A nanobody against a YdhG-like protein, step by step

Our target is a YdhG-like domain-containing protein from Demequina.

Here is its sequence: MTHEEVERWMGHYDNPMKDVVQRIRQIILASDDRIEETIKWSTPTFTYKGNLASFFPKSTHHATLMFHEGALIPGTFRHLEGSGKEGRAMKIVSIAEAEERRDEINAIVQAWIAWKDGASTAS

And here is the starting nanobody, numbered sequentially rather than by an antibody scheme: EVQLVESGGGLVQPGRSLTLSCAASGFTSDSVDMGWYRQAPGKQRELVAAILVGFPRYADSVKGRFTISRDNAKNSIYLQMNSLRPEDTALYYCAAEDNSTDLDYWGQGTQVTVSS

Computed backbone of the complex, before any changes:
Amino acid sequence: MTHEEVERWMGHYDNPMKDVVQRIRQIILASDDRIEETIKWSTPTFTYKGNLASFFPKSTHHATLMFHEGALIPGTFRHLEGSGKEGRAMKIVSIAEAEERRDEINAIVQAWIAWKDGASTAS
Amino acid sequence: EVQLVESGGGLVQPGRSLTLSCAASGFTSDSVDMGWYRQAPGKQRELVAAILVGFPRYADSVKGRFTISRDNAKNSIYLQMNSLRPEDTALYYCAAEDNSTDLDYWGQGTQVTVSS
């Protein structure tokens, strides 16, 4: 599953948050060209040596980006929400908010890549 | 090795209920999302329900009738199927995604037949 399949999914995505979802997608893909996109569980999913994040596409009041291993990504990320041992979510209500979150999203992407490339600390 | 084993399928009358179970074994990662797909004869496999990051997601055709749940202690998921209809007849597959490696896994399927 590829960029073409995500484009097709976006073409059929009938939701008032579509433009916010597209902006977030652009931000993630622009963070690093090693990030790939695909469809998993019937939703756009961003990958690099694992599943970085997926959209939860149902809300009409915010775009939701779900980080499947968000609790495990090294670092502190102010706008990752949740208390589970693995997953976190980021909710974004507008294009303006997506742009405000750009630097944090970039930091998350870079931390994920570094973690998955084995730039690990023994601690 | 990773294995997903479905059970609980069968022949039932319309309006009745079934519970499907899927037991998972062999995962070494704690970051595994799981769910159910189904495939009717001559149709493409479709998502029925999944638990992603602790949130249930359902196909529109089953909302309000099906409930997915997960027991992490048993590494199992369940699909409670209520108010079954003939169009729910399909081979139901357990599916899992290991988010640490993006590898996916499929069970062999359990048949659900809803008929008078």

Every structure and outcome I describe is a computed prediction, with no experiment behind it.

We begin with p.Thr101Asn, in the binder's CDR3, where the threonine just grazes the target's Lys49 and Gly50. If this mutation is built in, the target is predicted to find the nanobody a far looser partner, so we keep the start as our parent, the best design so far. The variant cannot be placed reliably on the target, and such faint original contacts don't explain so large a loss.

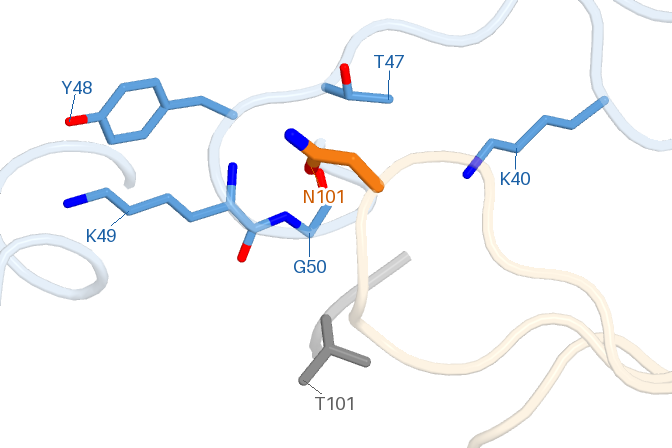
Here p.Thr101Asn is laid onto the parent's pose near target Lys49 and Gly50, with the old side chain gray, the new one orange and target residues blue. Each close-up shows one of several predicted models, with close polar atoms joined by dashes; the text counts only contacts that most of the models share.

Next is p.Leu52Ile, in CDR2, where the leucine rests against the target's Trp41. Versus the parent, this variant is probably the stronger binder, and it becomes the new parent. Isoleucine keeps Trp41 and adds target Phe56, while binder Tyr37 gains a hydrogen bond to the Trp41 backbone. Branching closer to the main chain may fit this aromatic patch better.

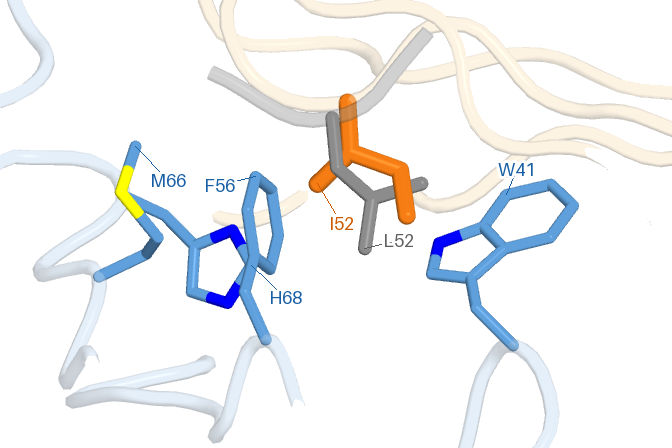
We see p.Leu52Ile among target Trp41, Phe56, Met66 and His68.

Still in CDR2, take p.Arg57Met. The arginine hydrogen-bonds to the backbone of target Trp41 and lies against Phe56 and Pro57. On evaluation, this variant is predicted to bind more strongly than the parent, and we carry it forward. Methionine gives up the hydrogen bond but keeps the packing, and binder Ile52 now reaches target Met66. An uncharged side chain plausibly suits these nonpolar neighbors better.

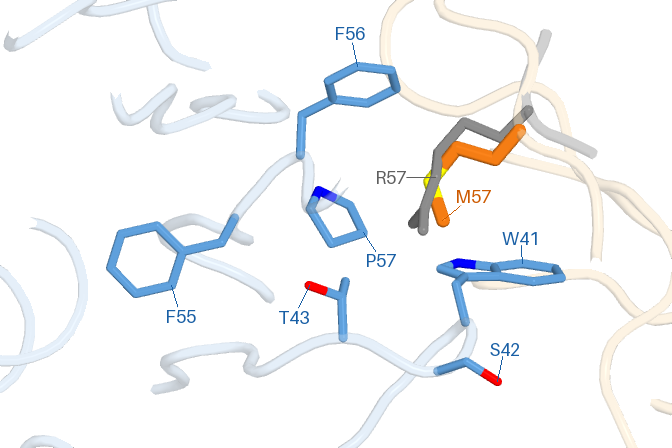
This is p.Arg57Met beside target Trp41, Phe56 and Pro57.

The next step pairs p.Asp30Ser in CDR1 with p.Glu97Ser in CDR3. Binder Asp30 sits near the like-charged target Glu86. Binder Glu97 touches target Lys40, Trp41 and Asn51, with a salt bridge to the lysine and a hydrogen bond to the asparagine. Together, the mutations likely favor complex formation, and both join the parent. Ser30 hydrogen-bonds to Glu86, while Ser97 keeps Trp41 and the Asn51 bond but loses the salt bridge. Binder Tyr58, Asn99 and Asp104 also pick up target Lys58, Glu69 and Lys40, respectively. Relief of charge repulsion may help, but we can't credit either mutation alone.

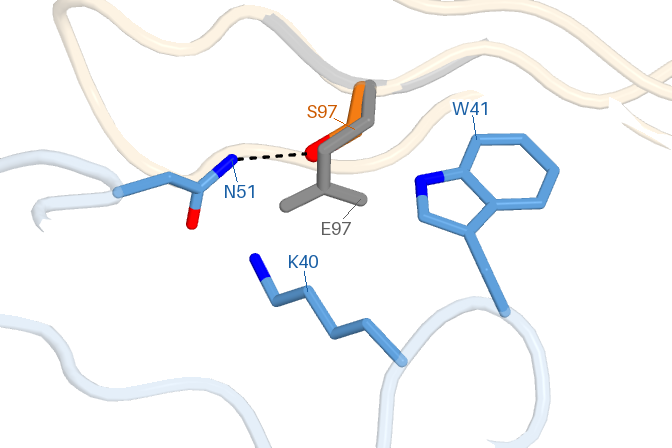
Here p.Glu97Ser appears with target Lys40, Trp41 and Asn51.

Now consider p.Asp102Phe, in CDR3. The aspartate leans on target Thr47 and Gly50, and its backbone hydrogen-bonds to Lys40. The mutation leaves the nanobody a weaker binder in the prediction, so the parent stands. Phenylalanine keeps those contacts and adds target Lys49, but binder Asn99 and Asp104 lose their packing against target Glu69 and Lys40. The ring may be nudging the loop out of place.

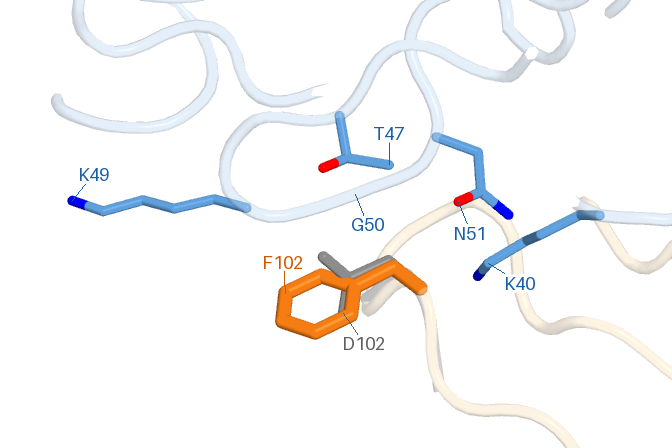
We see p.Asp102Phe near target Lys40, Thr47, Lys49 and Gly50.

In CDR1, p.Asp33Glu lengthens a side chain that touches target Trp41 and hydrogen-bonds to His68. Predicted affinity after this mutation is about unchanged, and we keep the aspartate. Glutamate holds the bond and packs against His68 instead of Trp41, while binder Asn99 loses its own hydrogen bond to His68. The gains and losses seem to cancel.

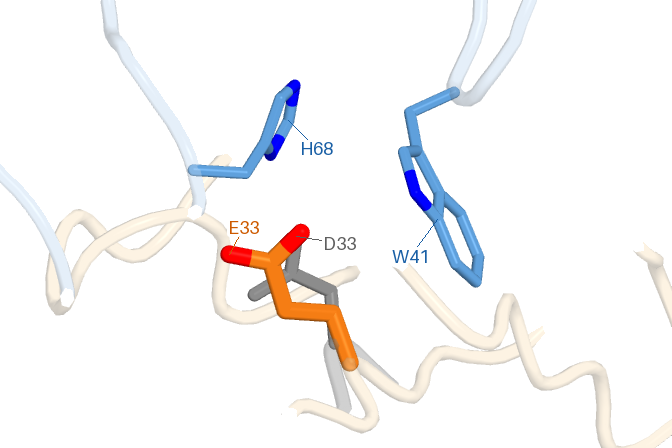
This is p.Asp33Glu with target Trp41 and His68.

Back in CDR3, p.Asp102Gly removes the side chain lying against target Thr47 and Gly50. If we make this mutation, the target is expected to find the nanobody a tighter partner, so the glycine goes forward. The backbone bond to target Lys40 survives, although the packing goes, as does the hydrogen bond from binder Asn99 to target His68. My inference is that the backbone does the work here, and a side chain gets in the way.

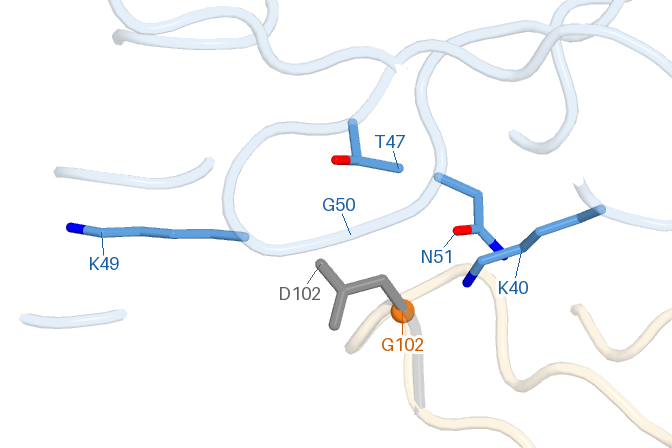
Here p.Asp102Gly appears beside target Lys40, Thr47 and Gly50.

Then comes p.Met34Phe, at a CDR1 residue that only brushes target Trp41. Versus the parent, the variant is probably about as good a binder, and methionine stays. Phenylalanine hardly reaches Trp41 either, which suggests this side chain contributes little directly.

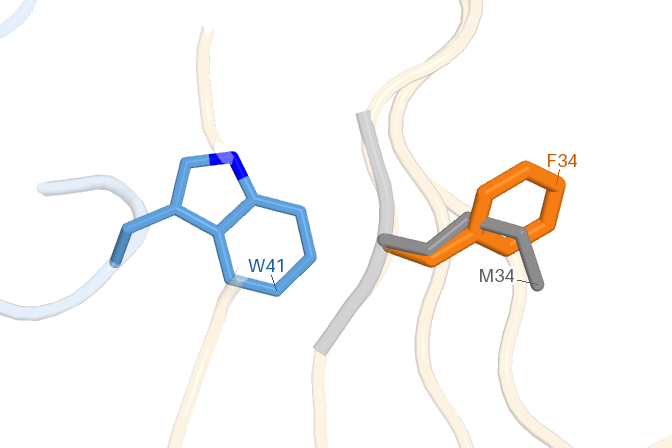
We see p.Met34Phe with target Trp41.

With p.Ile52Asn, we put a polar group where the CDR2 isoleucine meets target Trp41 and Met66. Once evaluated, this variant is predicted to bind more weakly than the parent, and we set it aside. Asparagine touches the same residues and adds a hydrogen bond to target His68, but binder Tyr58 loses its backbone bond to target Lys58. The new bond may not repay the cost of burying an amide among nonpolar groups.

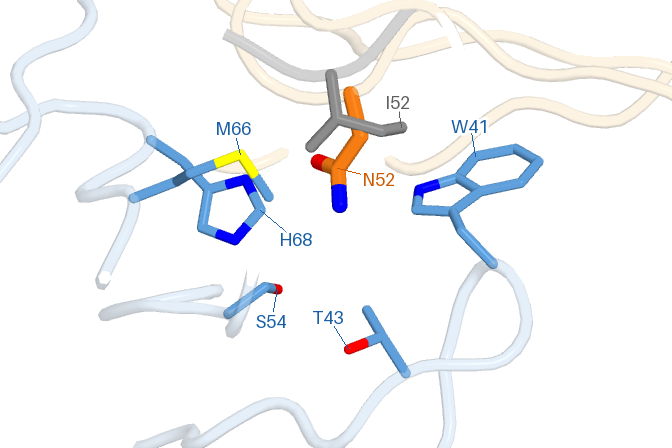
This is p.Ile52Asn among target Trp41, Met66 and His68.

Our next step combines p.Ala95Ser and p.Ser97Tyr in CDR3. Both original residues contact target Trp41, and Ser97 also hydrogen-bonds to target Lys40 and Asn51. The pair likely disfavors complex formation by a wide margin, so neither is kept. Ser95 has no stable contact, and Tyr97 lies against Trp41 and Asn51 without the hydrogen bonds. In the binder's framework, Tyr37 lets go of Trp41, Leu47 leaves target Ser42, and Lys63 approaches the like-charged target Lys58. The fit around Trp41 appears disturbed, though either mutation could be responsible.

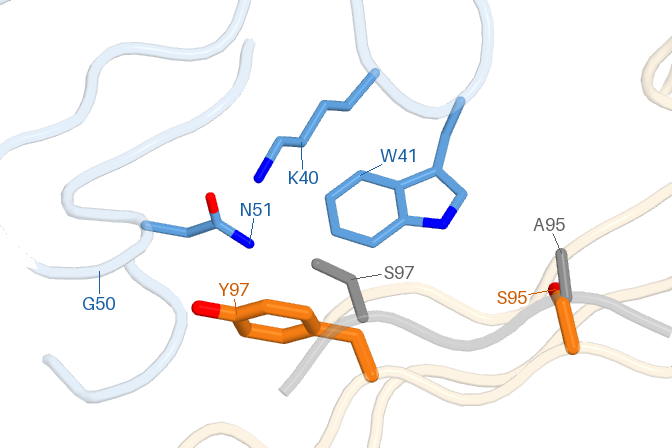
Here p.Ala95Ser and p.Ser97Tyr appear with target Lys40, Trp41 and Asn51.

Further along CDR3 is p.Asn99Leu. The asparagine hydrogen-bonds to target Asn51, both backbone to backbone and through its side chain, and also touches His68 and Glu69. This mutation leaves the nanobody a far weaker binder, as modelled, and the parent is retained. Leucine keeps His68 and Glu69 but loses Asn51 altogether. Other contacts shift too, with binder Ser30 and Ser97 losing their bonds to target Glu86 and Lys40. The amide probably anchors the loop in a way leucine cannot.

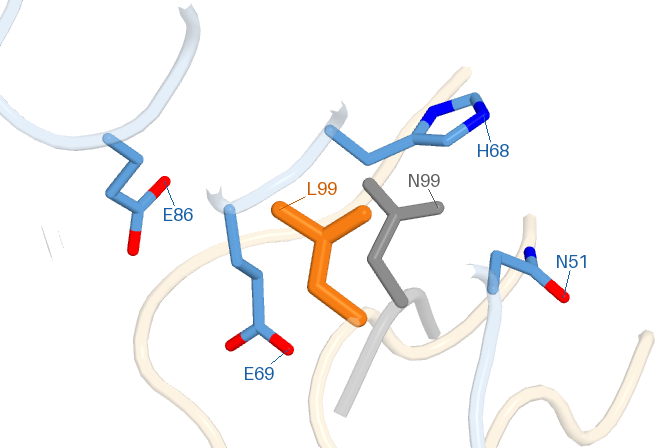
We see p.Asn99Leu near target Asn51, His68 and Glu69.

Now p.Tyr58Phe takes the hydroxyl off a CDR2 residue whose backbone hydrogen-bonds to target Lys58. Computed affinity afterward is essentially unchanged, so tyrosine remains. Phenylalanine merely skims Lys58, while binder Phe55 gains contact with target Thr64. Apparently the hydroxyl matters little.

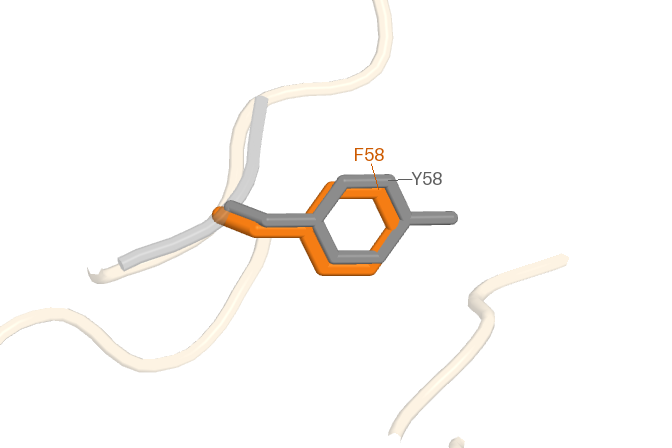
This is p.Tyr58Phe, with no target residue close enough to draw.

Nearby, p.Phe55Tyr adds a hydroxyl to the binder ring that sits against target Phe56, Met66 and Ala89. If this is engineered in, the target is predicted to find much the same partner, and we stay with the parent. Tyrosine keeps Phe56 and Met66 but loses Ala89, and binder Asn99 regains its hydrogen bond to target His68. The shared aromatic ring is presumably what counts.

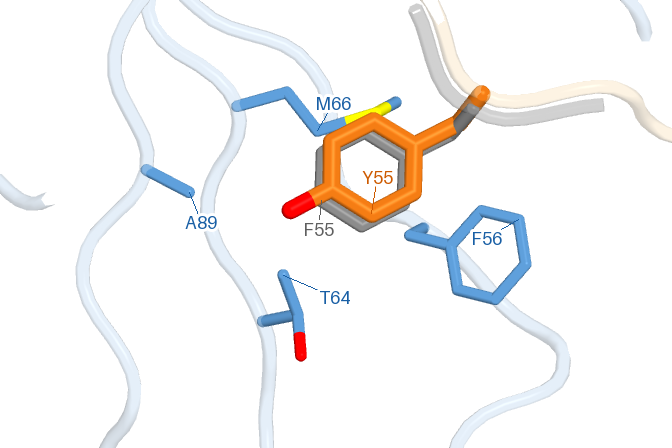
Here p.Phe55Tyr appears with target Phe56, Met66 and Ala89.

Also in CDR2, p.Ile52Trp enlarges the residue that contacts target Trp41 and Met66. Versus the parent, this variant is probably the weaker binder, so isoleucine stays. Tryptophan keeps both neighbors and spreads onto target Thr43, Ser54, Phe56 and His68. Those extra contacts don't explain the loss, though the large ring may fit only with strain.

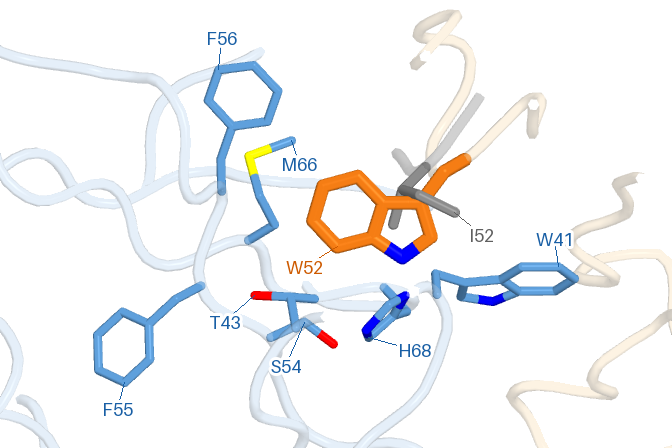
We see p.Ile52Trp among target Trp41, Thr43, Ser54, Phe56, Met66 and His68.

In CDR3, p.Gly102Met adds a side chain where glycine offers only a backbone hydrogen bond to target Lys40. On evaluation, this variant is expected to bind more weakly than the parent, and we keep glycine. Methionine retains the bond and reaches target Thr47, Lys49 and Gly50, but binder Ser97, Asn99 and Ser100 lose their links to target Lys40, Glu69 and Lys116, respectively. As with phenylalanine, bulk here seems to unsettle the rest of the loop.

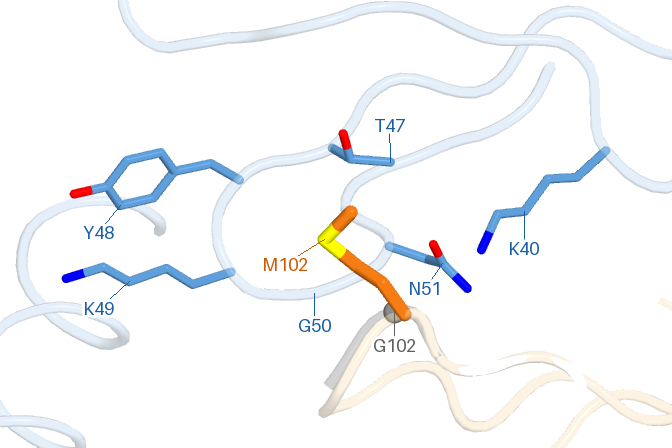
This is p.Gly102Met beside target Lys40, Thr47, Lys49 and Gly50.

Over in CDR1, p.Gly35Arg replaces a glycine that scarcely meets target Trp41. The mutation likely disfavors complex formation severely, and the parent stands. Arginine now presses against Trp41, but binder Tyr37 loses its packing and hydrogen bond there, and binder Leu47 loses target Ser42. The long side chain probably takes up room that the tryptophan needs.

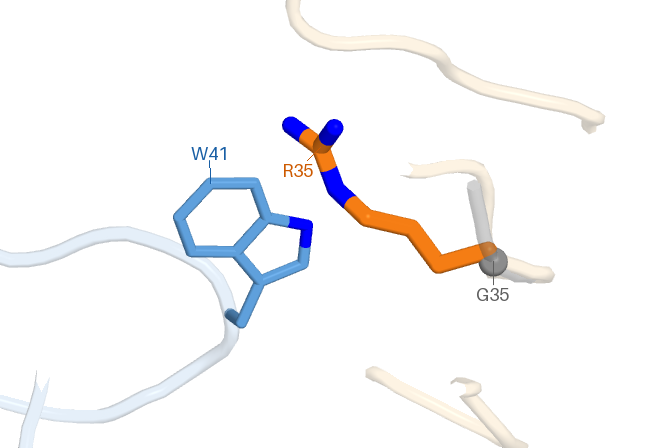
Here p.Gly35Arg appears next to target Trp41.

So the best design overall carries p.Asp30Ser, p.Leu52Ile, p.Arg57Met, p.Glu97Ser and p.Asp102Gly. It is predicted to bind far better than the start, and its interface is modelled with confidence.

Here is its sequence: EVQLVESGGGLVQPGRSLTLSCAASGFTSSSVDMGWYRQAPGKQRELVAAIIVGFPMYADSVKGRFTISRDNAKNSIYLQMNSLRPEDTALYYCAASDNSTGLDYWGQGTQVTVSS

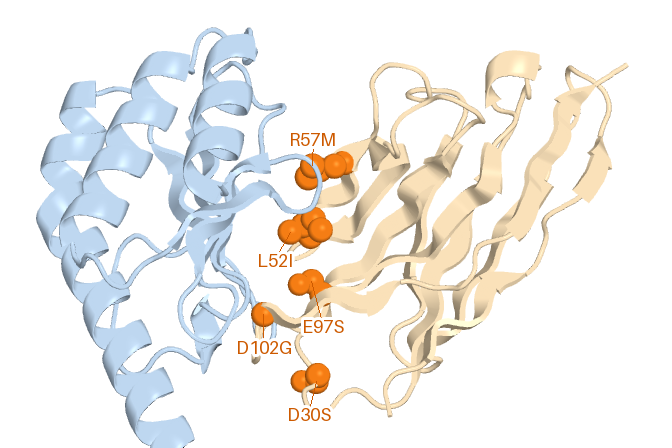
The whole final complex shows the target in pale blue and the binder in pale orange, with side chains that differ from the start as orange spheres.

What, then, does this target want? The predictions favor a snug cradle for its Trp41, built from binder Asp33, Tyr37, Leu47, Ala50, Ile52, Ala95 and Ser97, with Gly35 leaving room. Around target Phe56, Pro57 and Met66, they favor a nonpolar CDR2, with isoleucine at 52, an aromatic ring at 55 and methionine over arginine at 57.

The favored design also has a polar CDR3. Binder Asn99 holds target Asn51, while binder Ser97, Asp104 and the Gly102 backbone engage target Lys40. The serines at binder positions 30 and 97 are supported only as a pair, and Thr101 is worth keeping, although its contacts don't tell us why.

The predictions argue against bulk at binder positions 35 and 102, a polar or oversized residue at 52, leucine at 99, and serine at 95 together with tyrosine at 97. When a larger side chain touches more of this target, check what its neighbors give up in return.